Substitutions in a minibinder against a DUF2750 domain-containing protein

The target is a DUF2750 domain-containing protein from Paracoccaceae.

Target sequence: MANDIDPAAMAEVLSLDPEDRYWYAVARIAAAGRMWVISGEEGVLMPLSPEGFEYLPVWPHRALAQAMADLNHSGAMAAEMTLDEFRAGWLHDLADAGLRIGICPGADGAFWDCGAEEFDTTLEEERSQV

Starting binder: SAALAFLGPDGPFWGFVPSNADAAGMRAAVDEIREAMNRLRAEFGFPPVPDPDAEPDPNLTPEERRRRAREENARLYRLHLERLEREARR

This is the structural model for those sequences.
Amino acid sequence: MANDIDPAAMAEVLSLDPEDRYWYAVARIAAAGRMWVISGEEGVLMPLSPEGFEYLPVWPHRALAQAMADLNHSGAMAAEMTLDEFRAGWLHDLADAGLRIGICPGADGAFWDCGAEEFDTTLEEERSQV
Amino acid sequence: SAALAFLGPDGPFWGFVPSNADAAGMRAAVDEIREAMNRLRAEFGFPPVPDPDAEPDPNLTPEERRRRAREENARLYRLHLERLEREARR
């Protein structure tokens, strides 16, 4: 059973500017202990931004990630990544590879980004403020 | 092999990294994605994607640099779509 967002709430999140989507996503990911990436036959989506940096996009809800995957018509699917999986298998490799995290990109491709270690620190700070 | 796709005129250039890659593998895969994009850009006479580590143009704000990068990407996207449409009609 996915922790789905209803359509009205999804539309509201998508209407937020990138900064507001960033804080919304960080809070939800920290509380739930997991996030969503896009995965396909060849692996995990890591786009190249028009500004010239590569990143791992993440979303707080399956429906948001899936809506983005559906825009490409590639057959790629939203895939869950728990924070335990992120910290154990992804965090240090992303940081060492110089890849950023793109938080809750919209259909226009806009989002706030940060380094992988900065992202983890921010999530821990959010969890500790329960 | 890189399956390359745009996410609309203002969006990023899509590429995938193997799920079991370590840091070196991730770097190699994203380097391939960048090289593929730069080949596409060269086919249409565009400069390579911006180097995010390069010294910024002192006459441009960060917002202006982002805007120009996205506008350039949008022009490339339109040309790429036009080519794909012509190829599909053959």

All structures and effects on binding are inferred from computer predictions, not measured.

The first mutant changes binder Ala5 to Val and Phe6 to Tyr, both grazing target Asn72, and Gly15 to Tyr, whose backbone pairs with target Met46. The predicted effect on binding is destabilizing. Val5 packs against Asn72 and Tyr15 against target Pro47 and Leu48, but binder Phe13 loses its backbone hydrogen bond to Leu48. A ring replacing glycine may disturb the pairing.

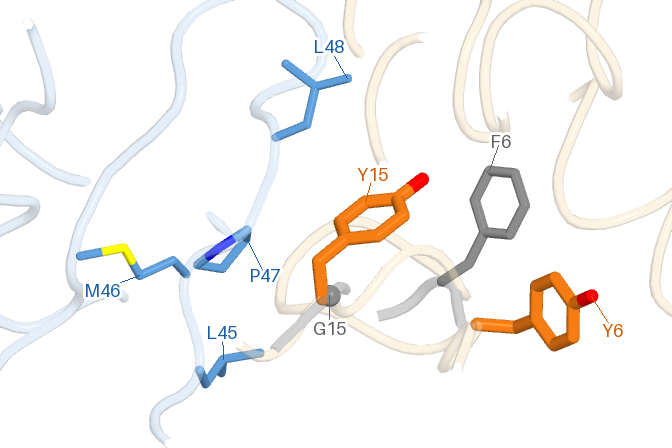
Gly15 to Tyr and Phe6 to Tyr with target Leu45 to Leu48; old side chains are gray, new ones orange and target residues blue. Throughout, dashed lines are the polar contacts of just the one model drawn; the text counts only contacts that most of the models share.

Next, Gly15 to Leu accompanies Phe16 to Ser, Ala21 to Arg and Pro50 to Val. Binder Phe16 covers target residues 42–45 and Ala76, Ala21 brushes target Asp93, and Pro50 meets target Glu51. Predicted binding worsens sharply. No reliable pose emerges, perhaps because serine cannot replace the ring's broad packing.

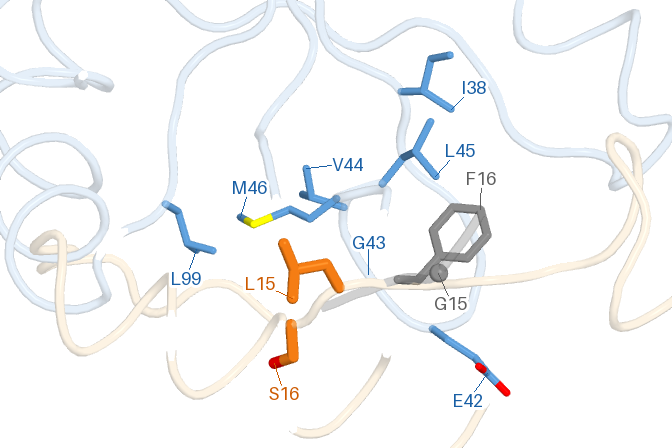
Phe16 to Ser and Gly15 to Leu, overlaid on the parent's pose, with target Ile38 and residues 42–46.

Phe13 to Tyr and Val17 to Phe alter loop residues backbone-bonded to target Leu48 and Val44, while Arg66 to Gln alters a helical residue against target Glu51. Modelled binding falls far below the parent's. Phe17 reaches target Leu99 and Gln66 hydrogen-bonds to Glu51, but Tyr13 exchanges its backbone bond for packing, possibly a poor trade.

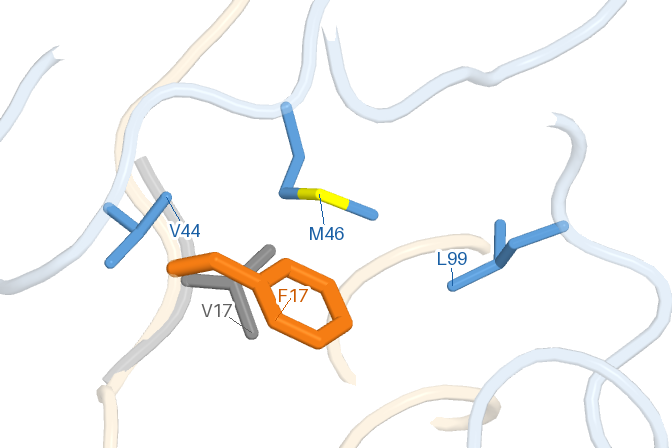
Val17 to Phe with target Val44, Met46 and Leu99.

Leu7 to Phe, at a contact with target Leu71, comes with Asp22 to Glu and Ala23 to Ile. Binder Asp22 grazes target Asp93, while Ala23 bonds to it and touches target Asp96. The prediction is strongly destabilizing. The complex cannot be placed confidently, so crowding by larger side chains is only a guess.

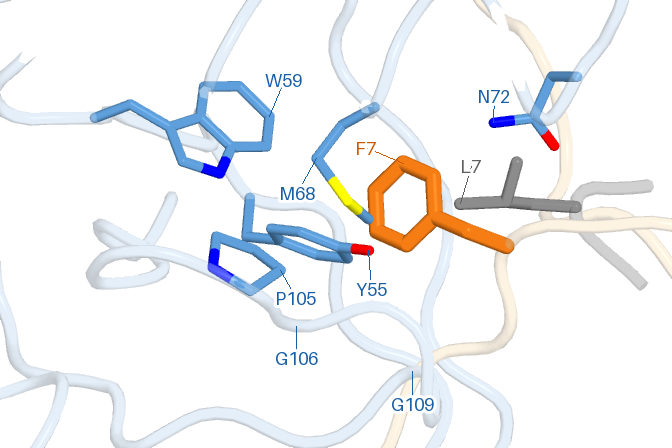
Leu7 to Phe with target residues including Tyr55, Trp59, Met68 and Asn72.

Ala21 to Tyr joins Met26 to Leu and Arg70 to Ile. Binder Met26 lies against target Trp90, Asp93, Leu94 and Leu99; Arg70 contacts target Pro50, Glu51 and Gly109. Computed binding worsens. Tyr21 adds little, Leu26 misses Trp90, and Ile70 gives up a salt bridge and a hydrogen bond. Shorter reach at either of the latter positions could matter.

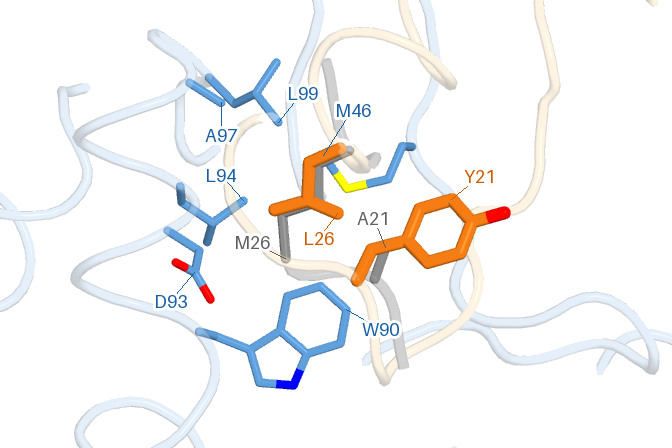
Met26 to Leu and Ala21 to Tyr with target Trp90, Asp93, Leu94 and Leu99.

Another mutant combines Ala21 to Arg, Pro50 to Asn and Ile33 to Phe, a helical position skimming target Met46 and Leu48. Per the model, binding moves downward. Phe33 packs on target Pro47 and Leu48, and Asn50 bonds to target Gly52. However, the binder shifts and loses the Phe13 backbone bond, which may outweigh these gains.

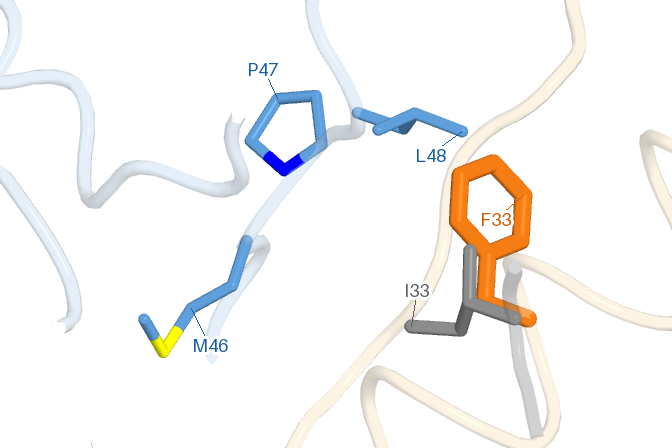
Ile33 to Phe with target Met46, Pro47 and Leu48.

Ala2 to Glu and Asp22 to Pro change marginal contacts with target Glu42 and Asp93, alongside Arg70 to Phe. The set is predicted to destabilize binding. Glu2 finds no stable partner, possibly repelled by Glu42. Phe70 rests on target Pro50 and Gly109 without arginine's polar bonds, although binder Arg66 takes up a salt bridge to Glu51.

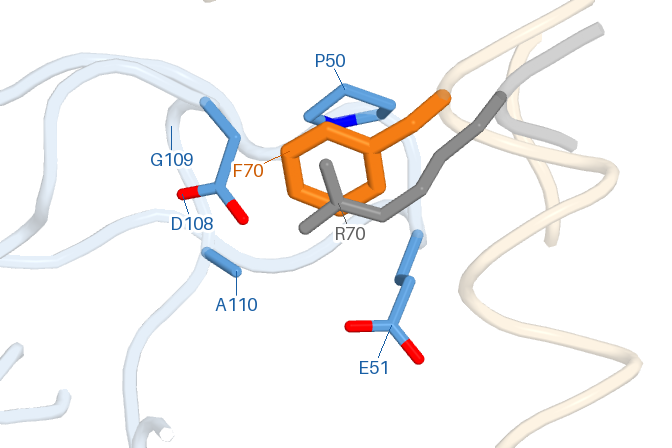
Arg70 to Phe with target Pro50, Glu51 and Gly109.

Asp10 to Leu, Ser19 to Asn, Ile33 to Leu and Ala69 to Ile all alter light contacts, with target Asp108, Trp90, Leu48 and Pro50, respectively, among others. Expected binding worsens. Leu33 and Ile69 pack more closely, but Leu10 has no steady partner and the pose shifts, separating binder Pro50 and Arg70 from target Glu51. The added bulk may displace the binder.

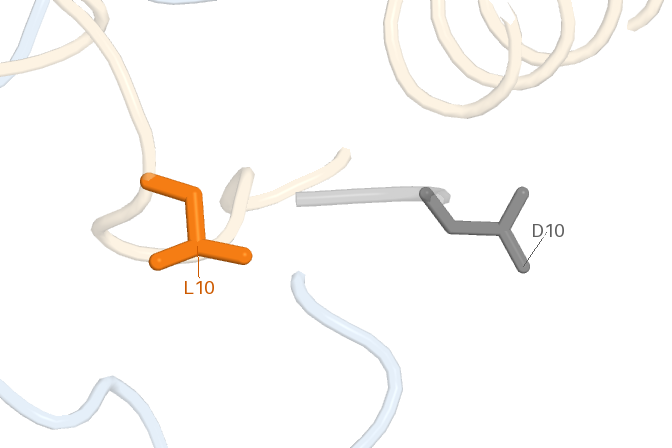
Asp10 to Leu, with the parent overlaid on the new pose and no target residue near enough to draw.

Phe6 to Tyr is combined with Gly8 to Pro, Pro12 to Asn and Met37 to Phe. Binder Gly8 has no stable contact, Pro12 lies on target Pro47 and Tyr55, and Met37 on target Leu48. Modelled binding rises, and this mutant becomes the parent. Tyr6 hydrogen-bonds to the backbone of target Asn72, Pro8 packs on that residue, and Asn12 bonds to target Tyr55 and Gly109. Phe37 keeps the Leu48 contact. A stiffer, better-anchored loop plausibly offsets the lost Ala23 hydrogen bond and Arg70 salt bridge, though no substitution can be credited alone.

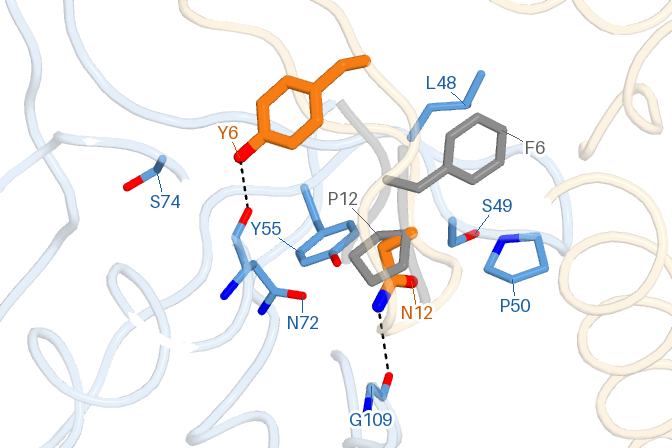
Pro12 to Asn and Phe6 to Tyr with target Tyr55, Asn72 and Gly109.

Leu4 to Asn changes a residue now against target Glu42, while Glu55 to Pro and Leu81 to Gln lie outside the interface. The prediction is stabilizing, and all three are carried forward. Asn4 adds a hydrogen bond to Glu42, whose carboxylate should suit an amide better than a hydrocarbon. Pro55 and Gln81 stay clear of the target but could help indirectly.

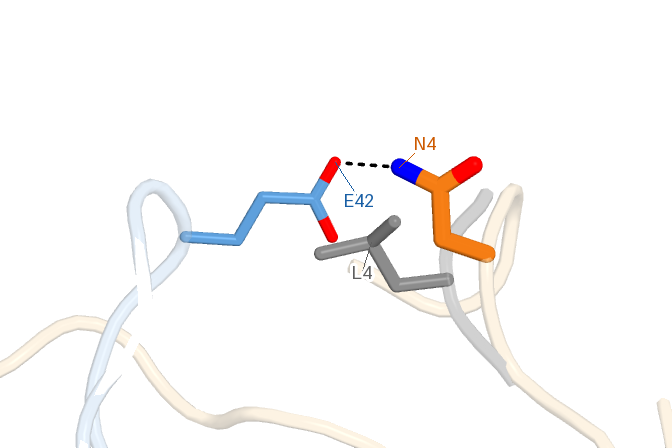
Leu4 to Asn with target Glu42.

Arg34 to Ile changes a helical residue that touches target Leu48, bonds to Gly52 and forms a salt bridge with Glu54. Ala69 to Phe and Arg70 to Tyr accompany it beside target Pro50. Predicted binding worsens greatly. Both rings pack on Pro50, but Ile34 makes neither polar bond, and binder Pro9 and Asp10 leave target Asn72. Losing the charge opposite Glu54 probably contributes.

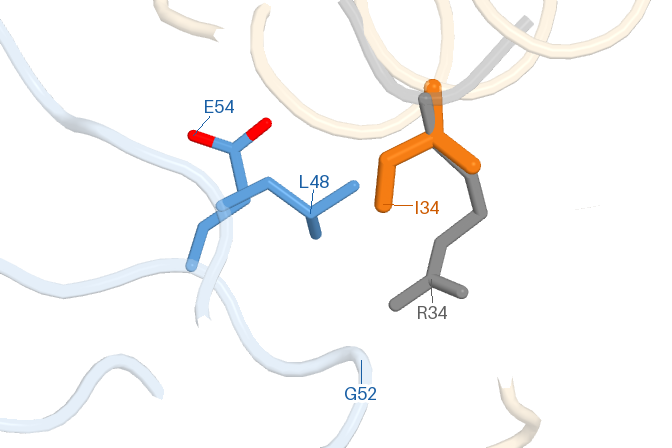
Arg34 to Ile with target Leu48, Gly52 and Glu54.

Gly15 to Pro and Phe16 to Tyr alter the segment along target residues 42–46, together with Ser19 to Thr near target Gly43 and Arg66 to His at target Glu51. Computed binding drops far below the parent's. Pro15 retains a backbone bond, and Tyr16 and His66 gain hydrogen bonds. Yet the pose shifts and binder Asn4 and Tyr6 lose theirs, suggesting that this segment tolerates little reshaping.

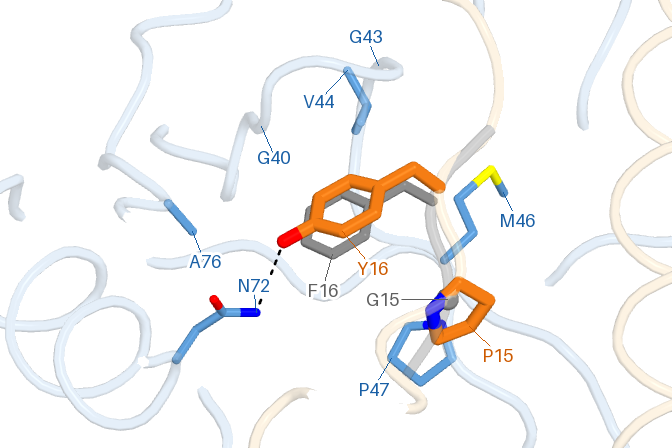
Phe16 to Tyr and Gly15 to Pro with target Val44, Met46, Pro47 and Asn72.

Phe16 to Leu, Arg34 to Glu and Ala69 to Leu revisit the contacts at target Leu45, Glu54 and Pro50. The modelled effect is strongly destabilizing. Leu69 keeps its partners, but Leu16 misses target Glu42 and Ala76, and Glu34 places a negative charge beside Glu54. Reduced packing and repulsion are both plausible causes.

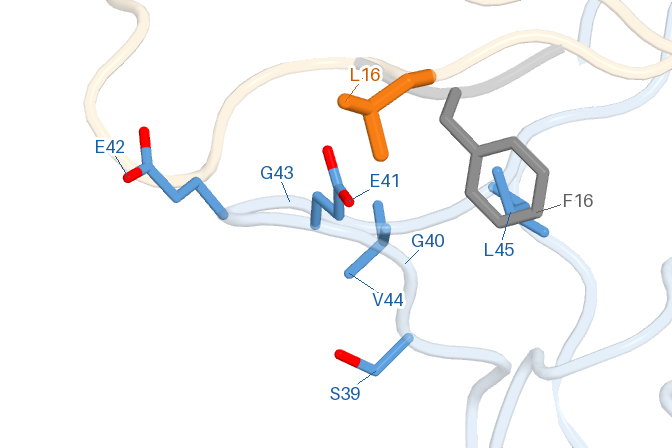
Phe16 to Leu with target residues 39–45.

Asn12 to Leu changes the partner of target Tyr55 and Gly109, while Phe13 to Met and Val17 to Tyr change residues paired with the target backbone. Expected binding worsens markedly. The binder shifts: Leu12 disengages, Met13 meets target Leu45, and Tyr17 meets target Trp90. All three positions lose their hydrogen bonds, probably unseating the loop.

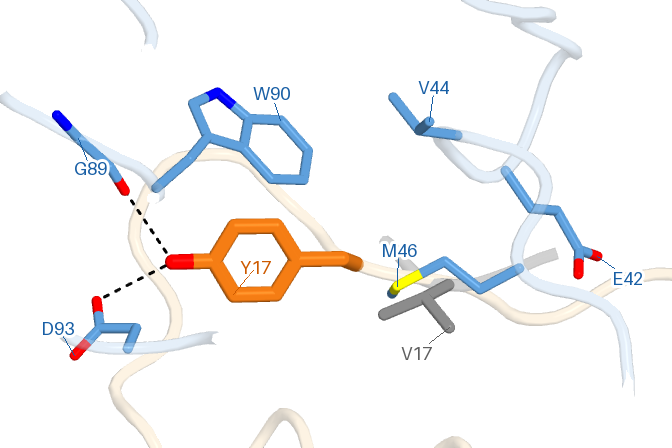
Val17 to Tyr with target Val44, Met46 and Trp90.

Tyr6 to Leu, at target Asn72, joins Pro18 to Trp near target Gly43, Arg27 to His and Arg70 to Ala. Binder Arg27 forms a salt bridge with target Glu54 and bonds to the Ala97 backbone. Per the model, binding falls steeply. Leu6 touches target Ser74 instead of bonding to Asn72, His27 keeps only packing, and Trp18 and Ala70 make glancing contacts. The missing polar bonds likely contribute.

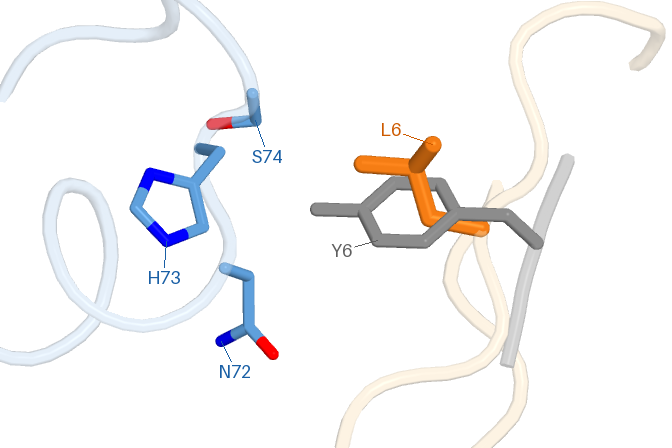
Tyr6 to Leu with target Asn72, His73 and Ser74.

Phe16 to Leu is combined with Ala23 to Val, against target Asp93 and Asp96, and Arg66 to Gln, against target Glu51. The prediction is severely destabilizing. Without a trustworthy pose, contacts cannot explain it, although every mutant replacing Phe16 or Ala23 fares far worse than its parent.

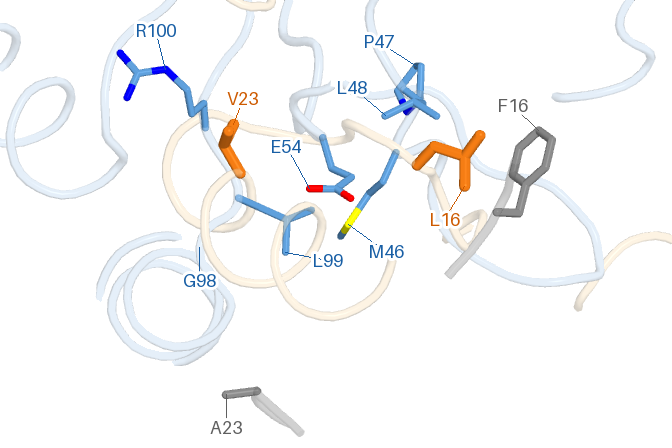
Phe16 to Leu and Ala23 to Val, overlaid on the parent's pose, with target Met46, Leu48 and Leu99.

The best design carries Leu4 to Asn, Phe6 to Tyr, Gly8 to Pro, Pro12 to Asn, Met37 to Phe, Glu55 to Pro and Leu81 to Gln. Its predicted interface is confident and far better than the starting one.

Final binder: SAANAYLPPDGNFWGFVPSNADAAGMRAAVDEIREAFNRLRAEFGFPPVPDPDAPPDPNLTPEERRRRAREENARLYRLHQERLEREARR

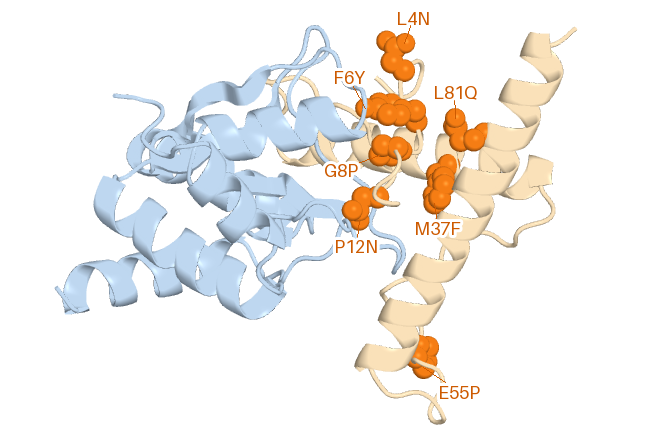
The final complex, with the target pale blue, the binder pale orange and substituted side chains as orange spheres.

The predictions favor a binder loop that pairs its backbone with target Val44, Met46 and Leu48 through Val17, Gly15 and Phe13, while Trp14 and Phe16 supply broad aromatic packing. Ahead of this segment, they favor hydrogen-bonding side chains, with binder Asn4 at target Glu42, Tyr6 and Asp10 at Asn72, and Asn12 at Tyr55 and Gly109, beside a rigid Pro8. In the first helix, they favor a small Ala23, a long hydrophobic Met26 against target Trp90 and Leu94, and positive Arg27 and Arg34 opposite target Glu54. Because substitutions came in groups, these preferences are inferences. The predictions disfavor replacing binder Gly15 or Phe16, adding negative charge near target Glu54, and gaining packing at the expense of the backbone pairing.